Side-chain swaps in a minibinder for a dioxygenase beta subunit

The target is the beta subunit of a bacterial ring-hydroxylating dioxygenase. Its site combines an arginine-rich helix, a short strand and neighbouring loops.

Target sequence: MSTATLEQAALGEAELREVTGFIYQEARLADESRYADWEALWTDDGVYWVPRAEGHDPNTHVSHIYDNRTRIATRVRQLLTGYRYSQEPASPMRRLISNVEIGRTDDGYEVGSNFMLIETVVQSTHAMRIWAGRTTHRLRRTDEGLKMAYKKVVLVNGDEAIPNLAFLI

Starting binder, 64 residues: GPSYEELSEEDKTLVYVLAQAYERGMSDEEVKDLVYIYMGSPPNPEEFERRYRALLEVYRRRQQ

Folding the sequences together gives this model.
Amino acid sequence: MSTATLEQAALGEAELREVTGFIYQEARLADESRYADWEALWTDDGVYWVPRAEGHDPNTHVSHIYDNRTRIATRVRQLLTGYRYSQEPASPMRRLISNVEIGRTDDGYEVGSNFMLIETVVQSTHAMRIWAGRTTHRLRRTDEGLKMAYKKVVLVNGDEAIPNLAFLI
Amino acid sequence: GPSYEELSEEDKTLVYVLAQAYERGMSDEEVKDLVYIYMGSPPNPEEFERRYRALLEVYRRRQQ
């Protein structure tokens, strides 16, 4: 996989808006718990990965999330039907995305971006929790438009014990 | 293997997750995926498989 490069002079306004629009849509669907719509963004060979640190190998290191396409579907089904064995409600959340860097690939784009997400922990303290990190998306151009083939999220505090994210990061 | 009551709290939670998934009509593959997810995406497939089979056996014994 080639490393994304900044090609700001090579992207037209419409193309830039389409690519960043996808990134914003993906975040909005995740923040609003629109899990079925979020799942529809994925290619059939999608990979969703949240390592515990940059440079980790999912075959030798524990990850917070490491899903192939079938596990993505299972995760969505779990999120849609709720966490029934403990009756935990979903936290309200909203994220901001910035520092977007777009590179072209043979079949689409590789996009780097920073995010900051605010979550209210309504199950207990109602405290506001901050999640922040950098996301790498690989987008593939298809006959249905852009689809997501890869999402990697490296959290600022990725080596903390976060065994089960109850939302889409 | 151990009885449910002898399991760690983590493993008890995993058996409960497994049981709930079957109650919701999930397939064997989906149940295995869900256990993988709740284990925190373990890297060692042989270790995951061994732990998964042990939990599944505890679940099956509780069905009897």

No binder here has been made or tested, so all structures and binding effects are predictions.

At the start, the binder's second helix lies against target Arg71, Thr74, Arg75, Arg77 and Gln78, and the following loop meets the target between Thr60 and Tyr66. Each candidate makes swaps in the parent, the best binder so far.

1. What comes of aspartate in place of Tyr16 and glutamate in place of Gln20, both in the first helix? The modelled interaction gets stronger. Neither old residue has a steady contact, whereas Glu20 forms a salt bridge with target Arg84 and both packs against and hydrogen-bonds to target Tyr83. Asp16 just grazes that arginine. Negative charge probably suits this spot, though the swaps cannot be credited separately. Both carry forward.

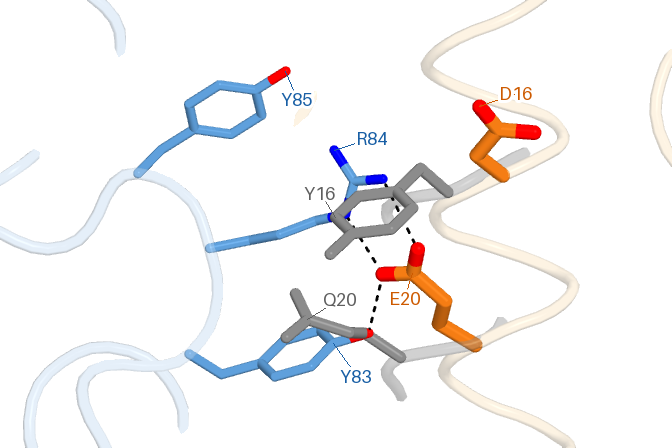
Glutamate for Gln20 and aspartate for Tyr16 near target Tyr83, Arg84 and Tyr85, with old side chains gray, new ones orange and target residues blue. The close-ups each come from a single predicted structure, whose polar contacts are dashed; the text goes by what most predictions agree on, which may be fewer bonds.

2. How does tyrosine in place of Glu20 fare? It weakens the modelled interaction. The ring lies against target Tyr83 and Tyr85 and hydrogen-bonds to target Thr81, but glutamate's salt bridge and hydrogen bond are gone. Aromatic packing apparently does not repay that loss, and Glu20 stays.

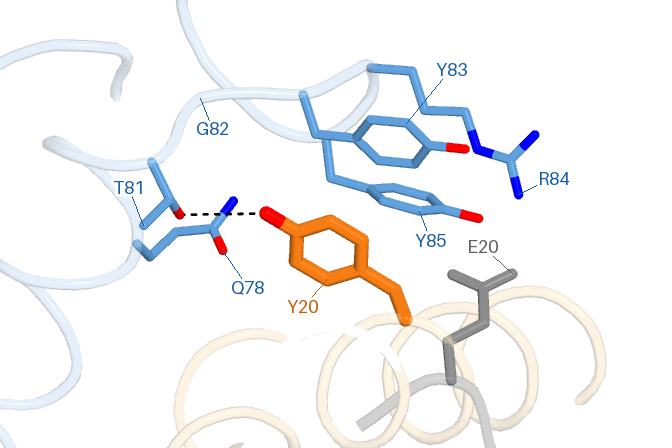
Tyrosine for Glu20 beside target Thr81, Tyr83, Arg84 and Tyr85.

3. What if the second helix takes tryptophan in place of Tyr36 and glutamine in place of Tyr38, and the next loop tyrosine in place of Pro43? The modelled interaction becomes much weaker, with no reliable bound arrangement. In the parent, Tyr36 meets target Tyr66 and Arg71, Tyr38 packs and hydrogen-bonds around target Gln78 and the Tyr83 loop, and Pro43 brushes target Val62. Losing the well-connected Tyr38 ring is one plausible cause, but any of the swaps could contribute.

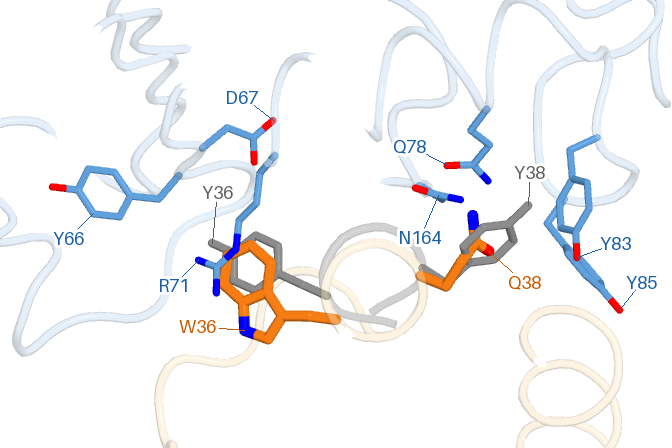
Glutamine for Tyr38 and tryptophan for Tyr36, with target Tyr66, Arg71, Gln78, Tyr83 and Tyr85.

4. What does phenylalanine in place of Met26 do in the loop between the first two helices? It makes the modelled interaction much stronger. Methionine has no lasting contact, while phenylalanine rests against target Arg77, and binder Gly25 and Glu30 gain contacts with the same arginine. A rigid, flat ring is a good partner for arginine, which may outweigh the polar contacts lost at binder Glu20, Asp33 and Tyr36. This candidate becomes the parent.

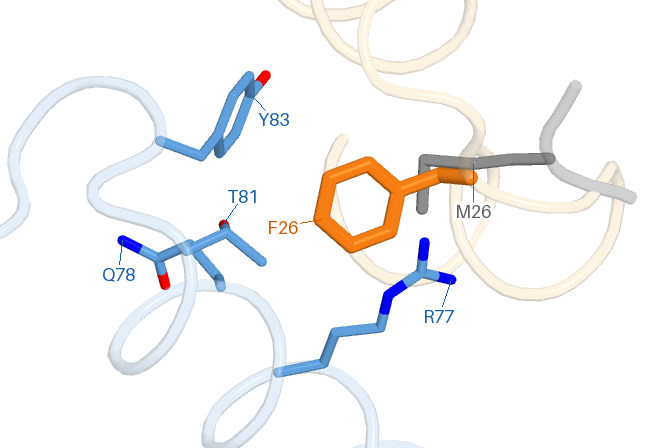
Phenylalanine for Met26 near target Arg77, Gln78, Thr81 and Tyr83.

5. What follows from serine in place of Asp16, lysine in place of Glu20 and alanine in place of loop residue Gly40? A much weaker modelled interaction results, and the binder cannot be placed with confidence. Both acids near target Arg84 disappear, and lysine may repel it. Alanine might also strain the loop where Gly40 skims target Val62 and Ser63.

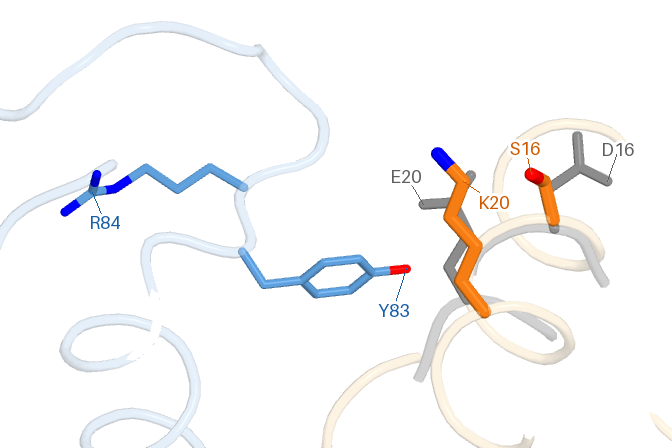
Lysine for Glu20 and serine for Asp16, with target Tyr83 and Arg84.

6. How does the first helix take isoleucine in place of Leu18? The modelled interaction is essentially unchanged. Neither of these similar hydrophobic residues keeps contact with the target. Binder Ser41 gains packing against target Tyr66 without evident benefit, and the parent keeps leucine.

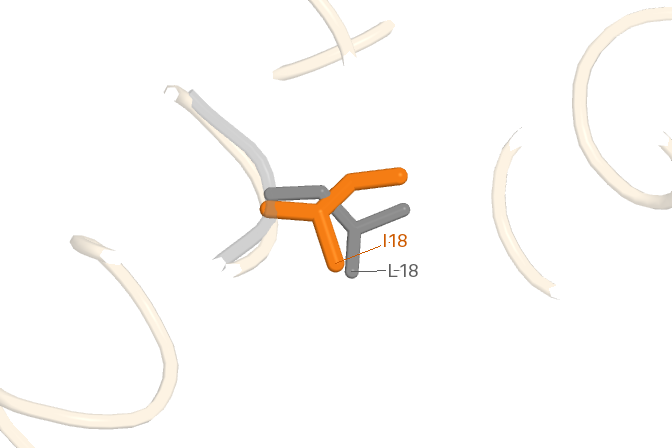
Isoleucine for Leu18, with no target residue near enough to draw.

7. What happens with alanine in place of Tyr36? The modelled interaction weakens sharply, leaving no dependable complex. The parent's ring packs against target Arg71, which a methyl group can hardly cover. This lone swap suggests that the ring matters, through that contact or by supporting the binder's own shape.

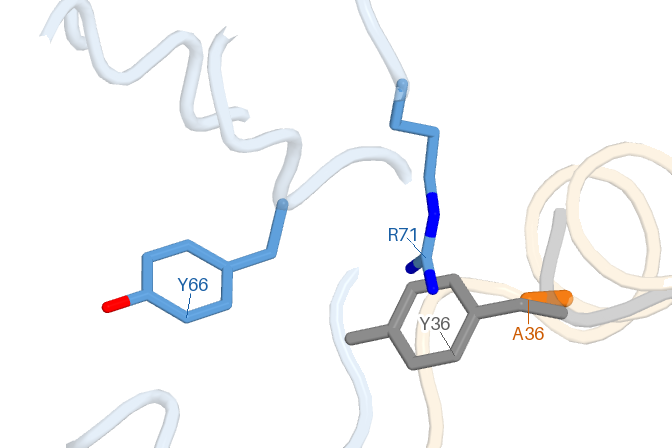
Alanine for Tyr36 beside target Tyr66 and Arg71.

8. What about isoleucine in place of Leu18 together with glycine in place of loop residue Ser41? The modelled interaction gets weaker. Serine packs against target Ser63 and hydrogen-bonds to the backbone of target Tyr66, whereas glycine makes only a backbone hydrogen bond with that Ser63. Since Ile18 is neutral alone and still makes no steady contact, glycine is the likely cause, perhaps by removing an anchor and loosening the loop.

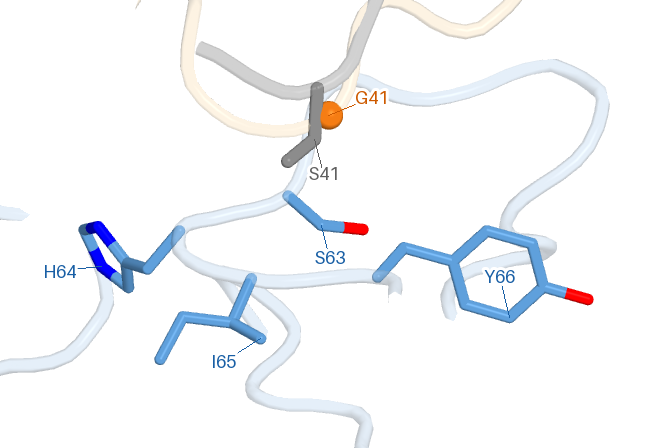
Glycine for Ser41 alongside target Ser63, His64, Ile65 and Tyr66.

9. And if glycine in place of Ser41 comes with glutamate in place of Arg61, in the binder's third helix? This pair leaves the modelled interaction much weaker. Serine's hydrogen bond gives way to glancing contacts with target His61, Val62 and Ser63, and binder Pro43 loses its packing against target Asn59. Binder position 61 has no steady target contact in either form, so the contacts do not reveal its share.

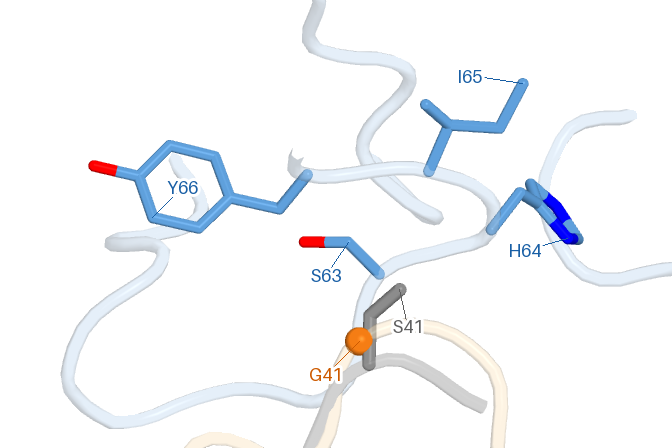
Glycine for Ser41, with target Ser63 through Tyr66.

10. What results from threonine in place of Glu20, tryptophan in place of loop residue Gly25 and glutamate in place of Ile37 in the second helix? The modelled interaction is far weaker, with no trustworthy placement. In the parent, these positions respectively make a salt bridge to target Arg84, a backbone hydrogen bond to target Arg77 and a packing contact with target Arg75. Lost charge pairing, a crowded turn and lost hydrophobic packing are all possible causes.

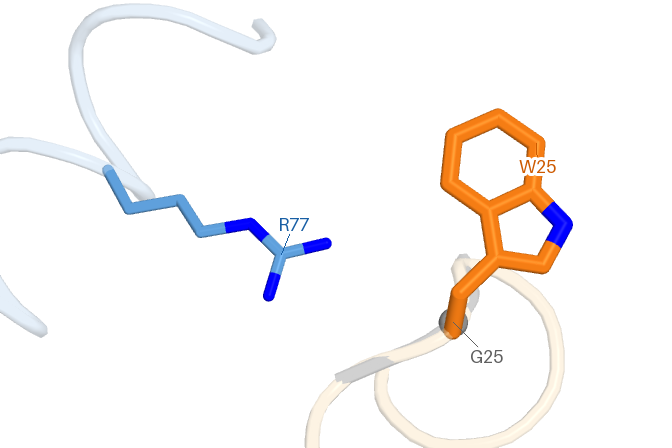
Tryptophan for Gly25 near target Arg77, with the candidate laid onto the parent's pose.

11. How does tyrosine in place of Asp33 fare in the second helix? It greatly weakens the modelled interaction, and no convincing complex emerges. Aspartate fits against target Arg71 and Thr74 and hydrogen-bonds to the threonine. A bulky, neutral ring probably fits poorly where a short acid sits amid positive charge.

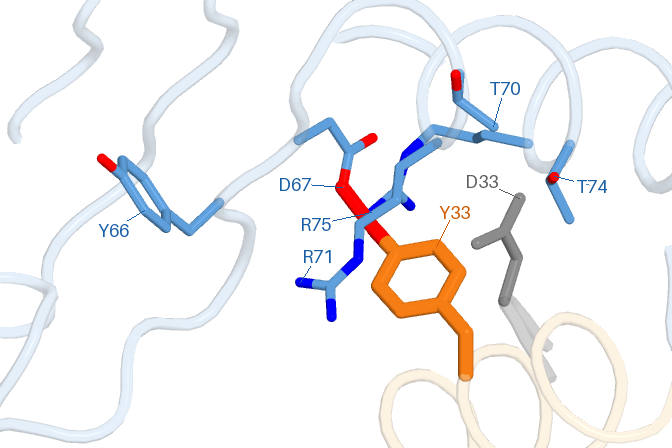
Tyrosine for Asp33 among target Thr70, Arg71, Thr74 and Arg75.

12. What comes of tyrosine in place of Val17 in the first helix, with glutamine in place of Glu30 and tryptophan in place of Tyr36 in the second? The modelled interaction gets much weaker. Tyr17 keeps valine's contacts with target Tyr83 and Arg84, and Trp36 still meets target Arg71 while adding a hydrogen bond to the backbone of target Tyr66. Gln30 trades the salt bridge with target Arg77 for a hydrogen bond. That is the clearest loss, although the larger rings may also carry a cost.

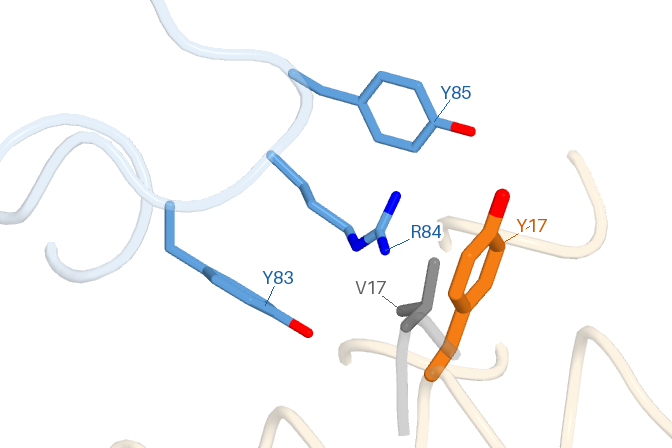
Tyrosine for Val17 near target Tyr83, Arg84 and Tyr85.

13. What if the first helix takes isoleucine in place of Val17 and histidine in place of Arg24, and the second arginine in place of Lys32? The modelled interaction strengthens. Positions 17 and 24 keep their packing against target Arg84 and Tyr83, respectively, but lose their hydrogen bonds, and position 32 remains without steady contact. Binder Phe26 and Tyr38 gain packing against target Gln78, so a subtly better fit may be responsible. All three swaps carry forward, with none singled out.

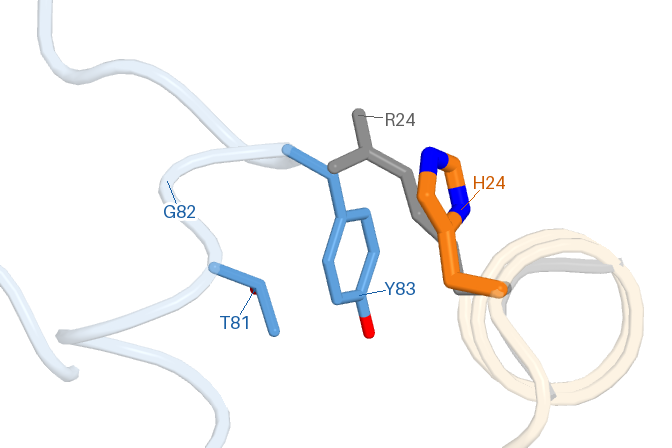
Histidine for Arg24 beside target Thr81, Gly82 and Tyr83.

14. What follows from arginine in place of His24 and serine in place of Met39 in the second helix? Together they strengthen the modelled interaction. Arginine lies against target Tyr83 as histidine does, and neither residue at 39 holds a target contact. Binder Ile17 gains packing against target Tyr85, while binder Gly25 and Phe26 lose contacts, so the interface offers no clear explanation. This candidate becomes the parent.

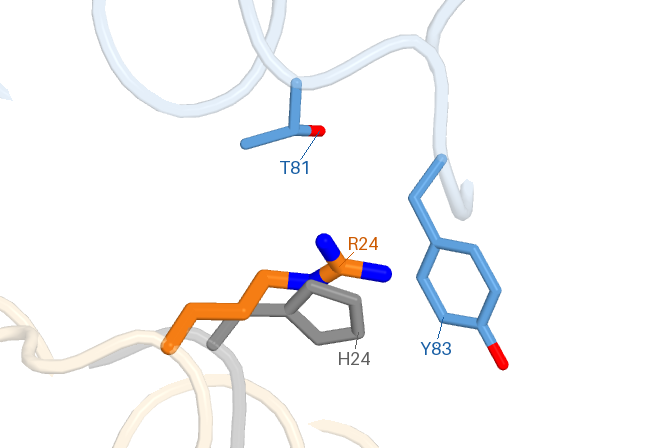
Arginine for His24 beside target Thr81 and Tyr83.

15. How do histidine in place of Arg24 and glycine in place of Ser41 combine? The modelled interaction turns much weaker. Histidine keeps the packing against target Tyr83, but glycine loses serine's hold on target Tyr66 and only skims target Val62 and Ser63. The earlier glycine candidates make position 41 the likelier cause.

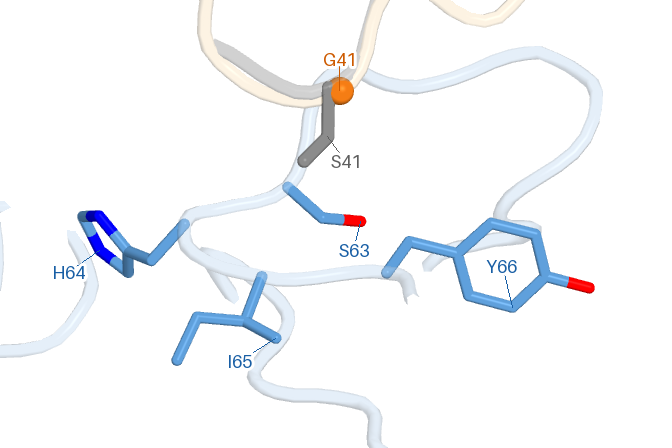
Glycine for Ser41 near target Ser63, His64, Ile65 and Tyr66.

16. What about leucine in place of Glu20, along with histidine in place of Arg24 and glycine in place of Ser41? The modelled interaction is far weaker than the parent's, and the binder's position is uncertain. Leucine cannot reproduce glutamate's polar bonds to target Tyr83 and Arg84, and glycine lacks serine's hydroxyl. The other two swaps already do badly together, so leucine's own cost is unknown.

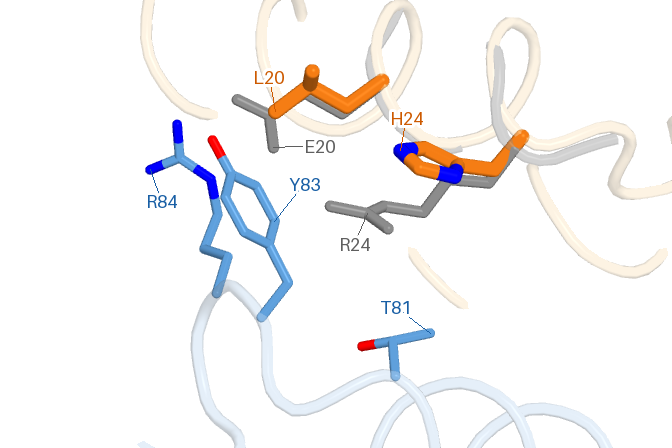
Histidine for Arg24 and leucine for Glu20 near target Thr81, Tyr83 and Arg84, with the candidate laid onto the parent's pose.

Candidate 14 is the best overall, with a modelled interaction much stronger than the starting binder's. It differs from the start by Asp16, Ile17, Glu20, Phe26, Arg32 and Ser39.

Its sequence: GPSYEELSEEDKTLVDILAEAYERGFSDEEVRDLVYIYSGSPPNPEEFERRYRALLEVYRRRQQ

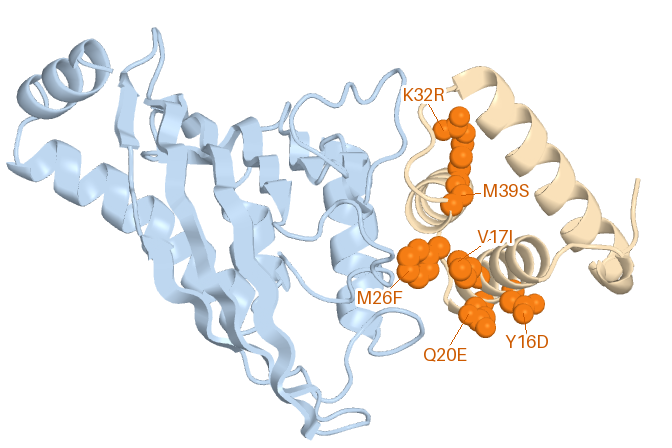
The whole final complex, with the target pale blue, the binder pale orange and side chains that differ from the start as orange spheres.

The predictions favor a binder that meets this target's arginines with both acids and nonpolar surfaces. Binder Glu20 and Ile17 engage target Arg84, binder Glu30 and Phe26 engage target Arg77, and binder Asp33 and Tyr36 engage target Arg71. Single swaps give the firmest support to acids at 20 and 33 and aromatic rings at 26 and 36. Binder Leu34, Ile37 and Tyr38 add packing along the target helix, and the small hydroxyl side chain of Ser41 ties the binder's loop to the target strand.

The predictions disfavor tyrosine at binder position 20 or 33, alanine at 36 and, in every combination tried, glycine at 41. Lysine at 20, glutamine at 30 or 38, glutamate at 37 and tryptophan at 25 or 36 also warrant caution, though each appears only alongside other swaps.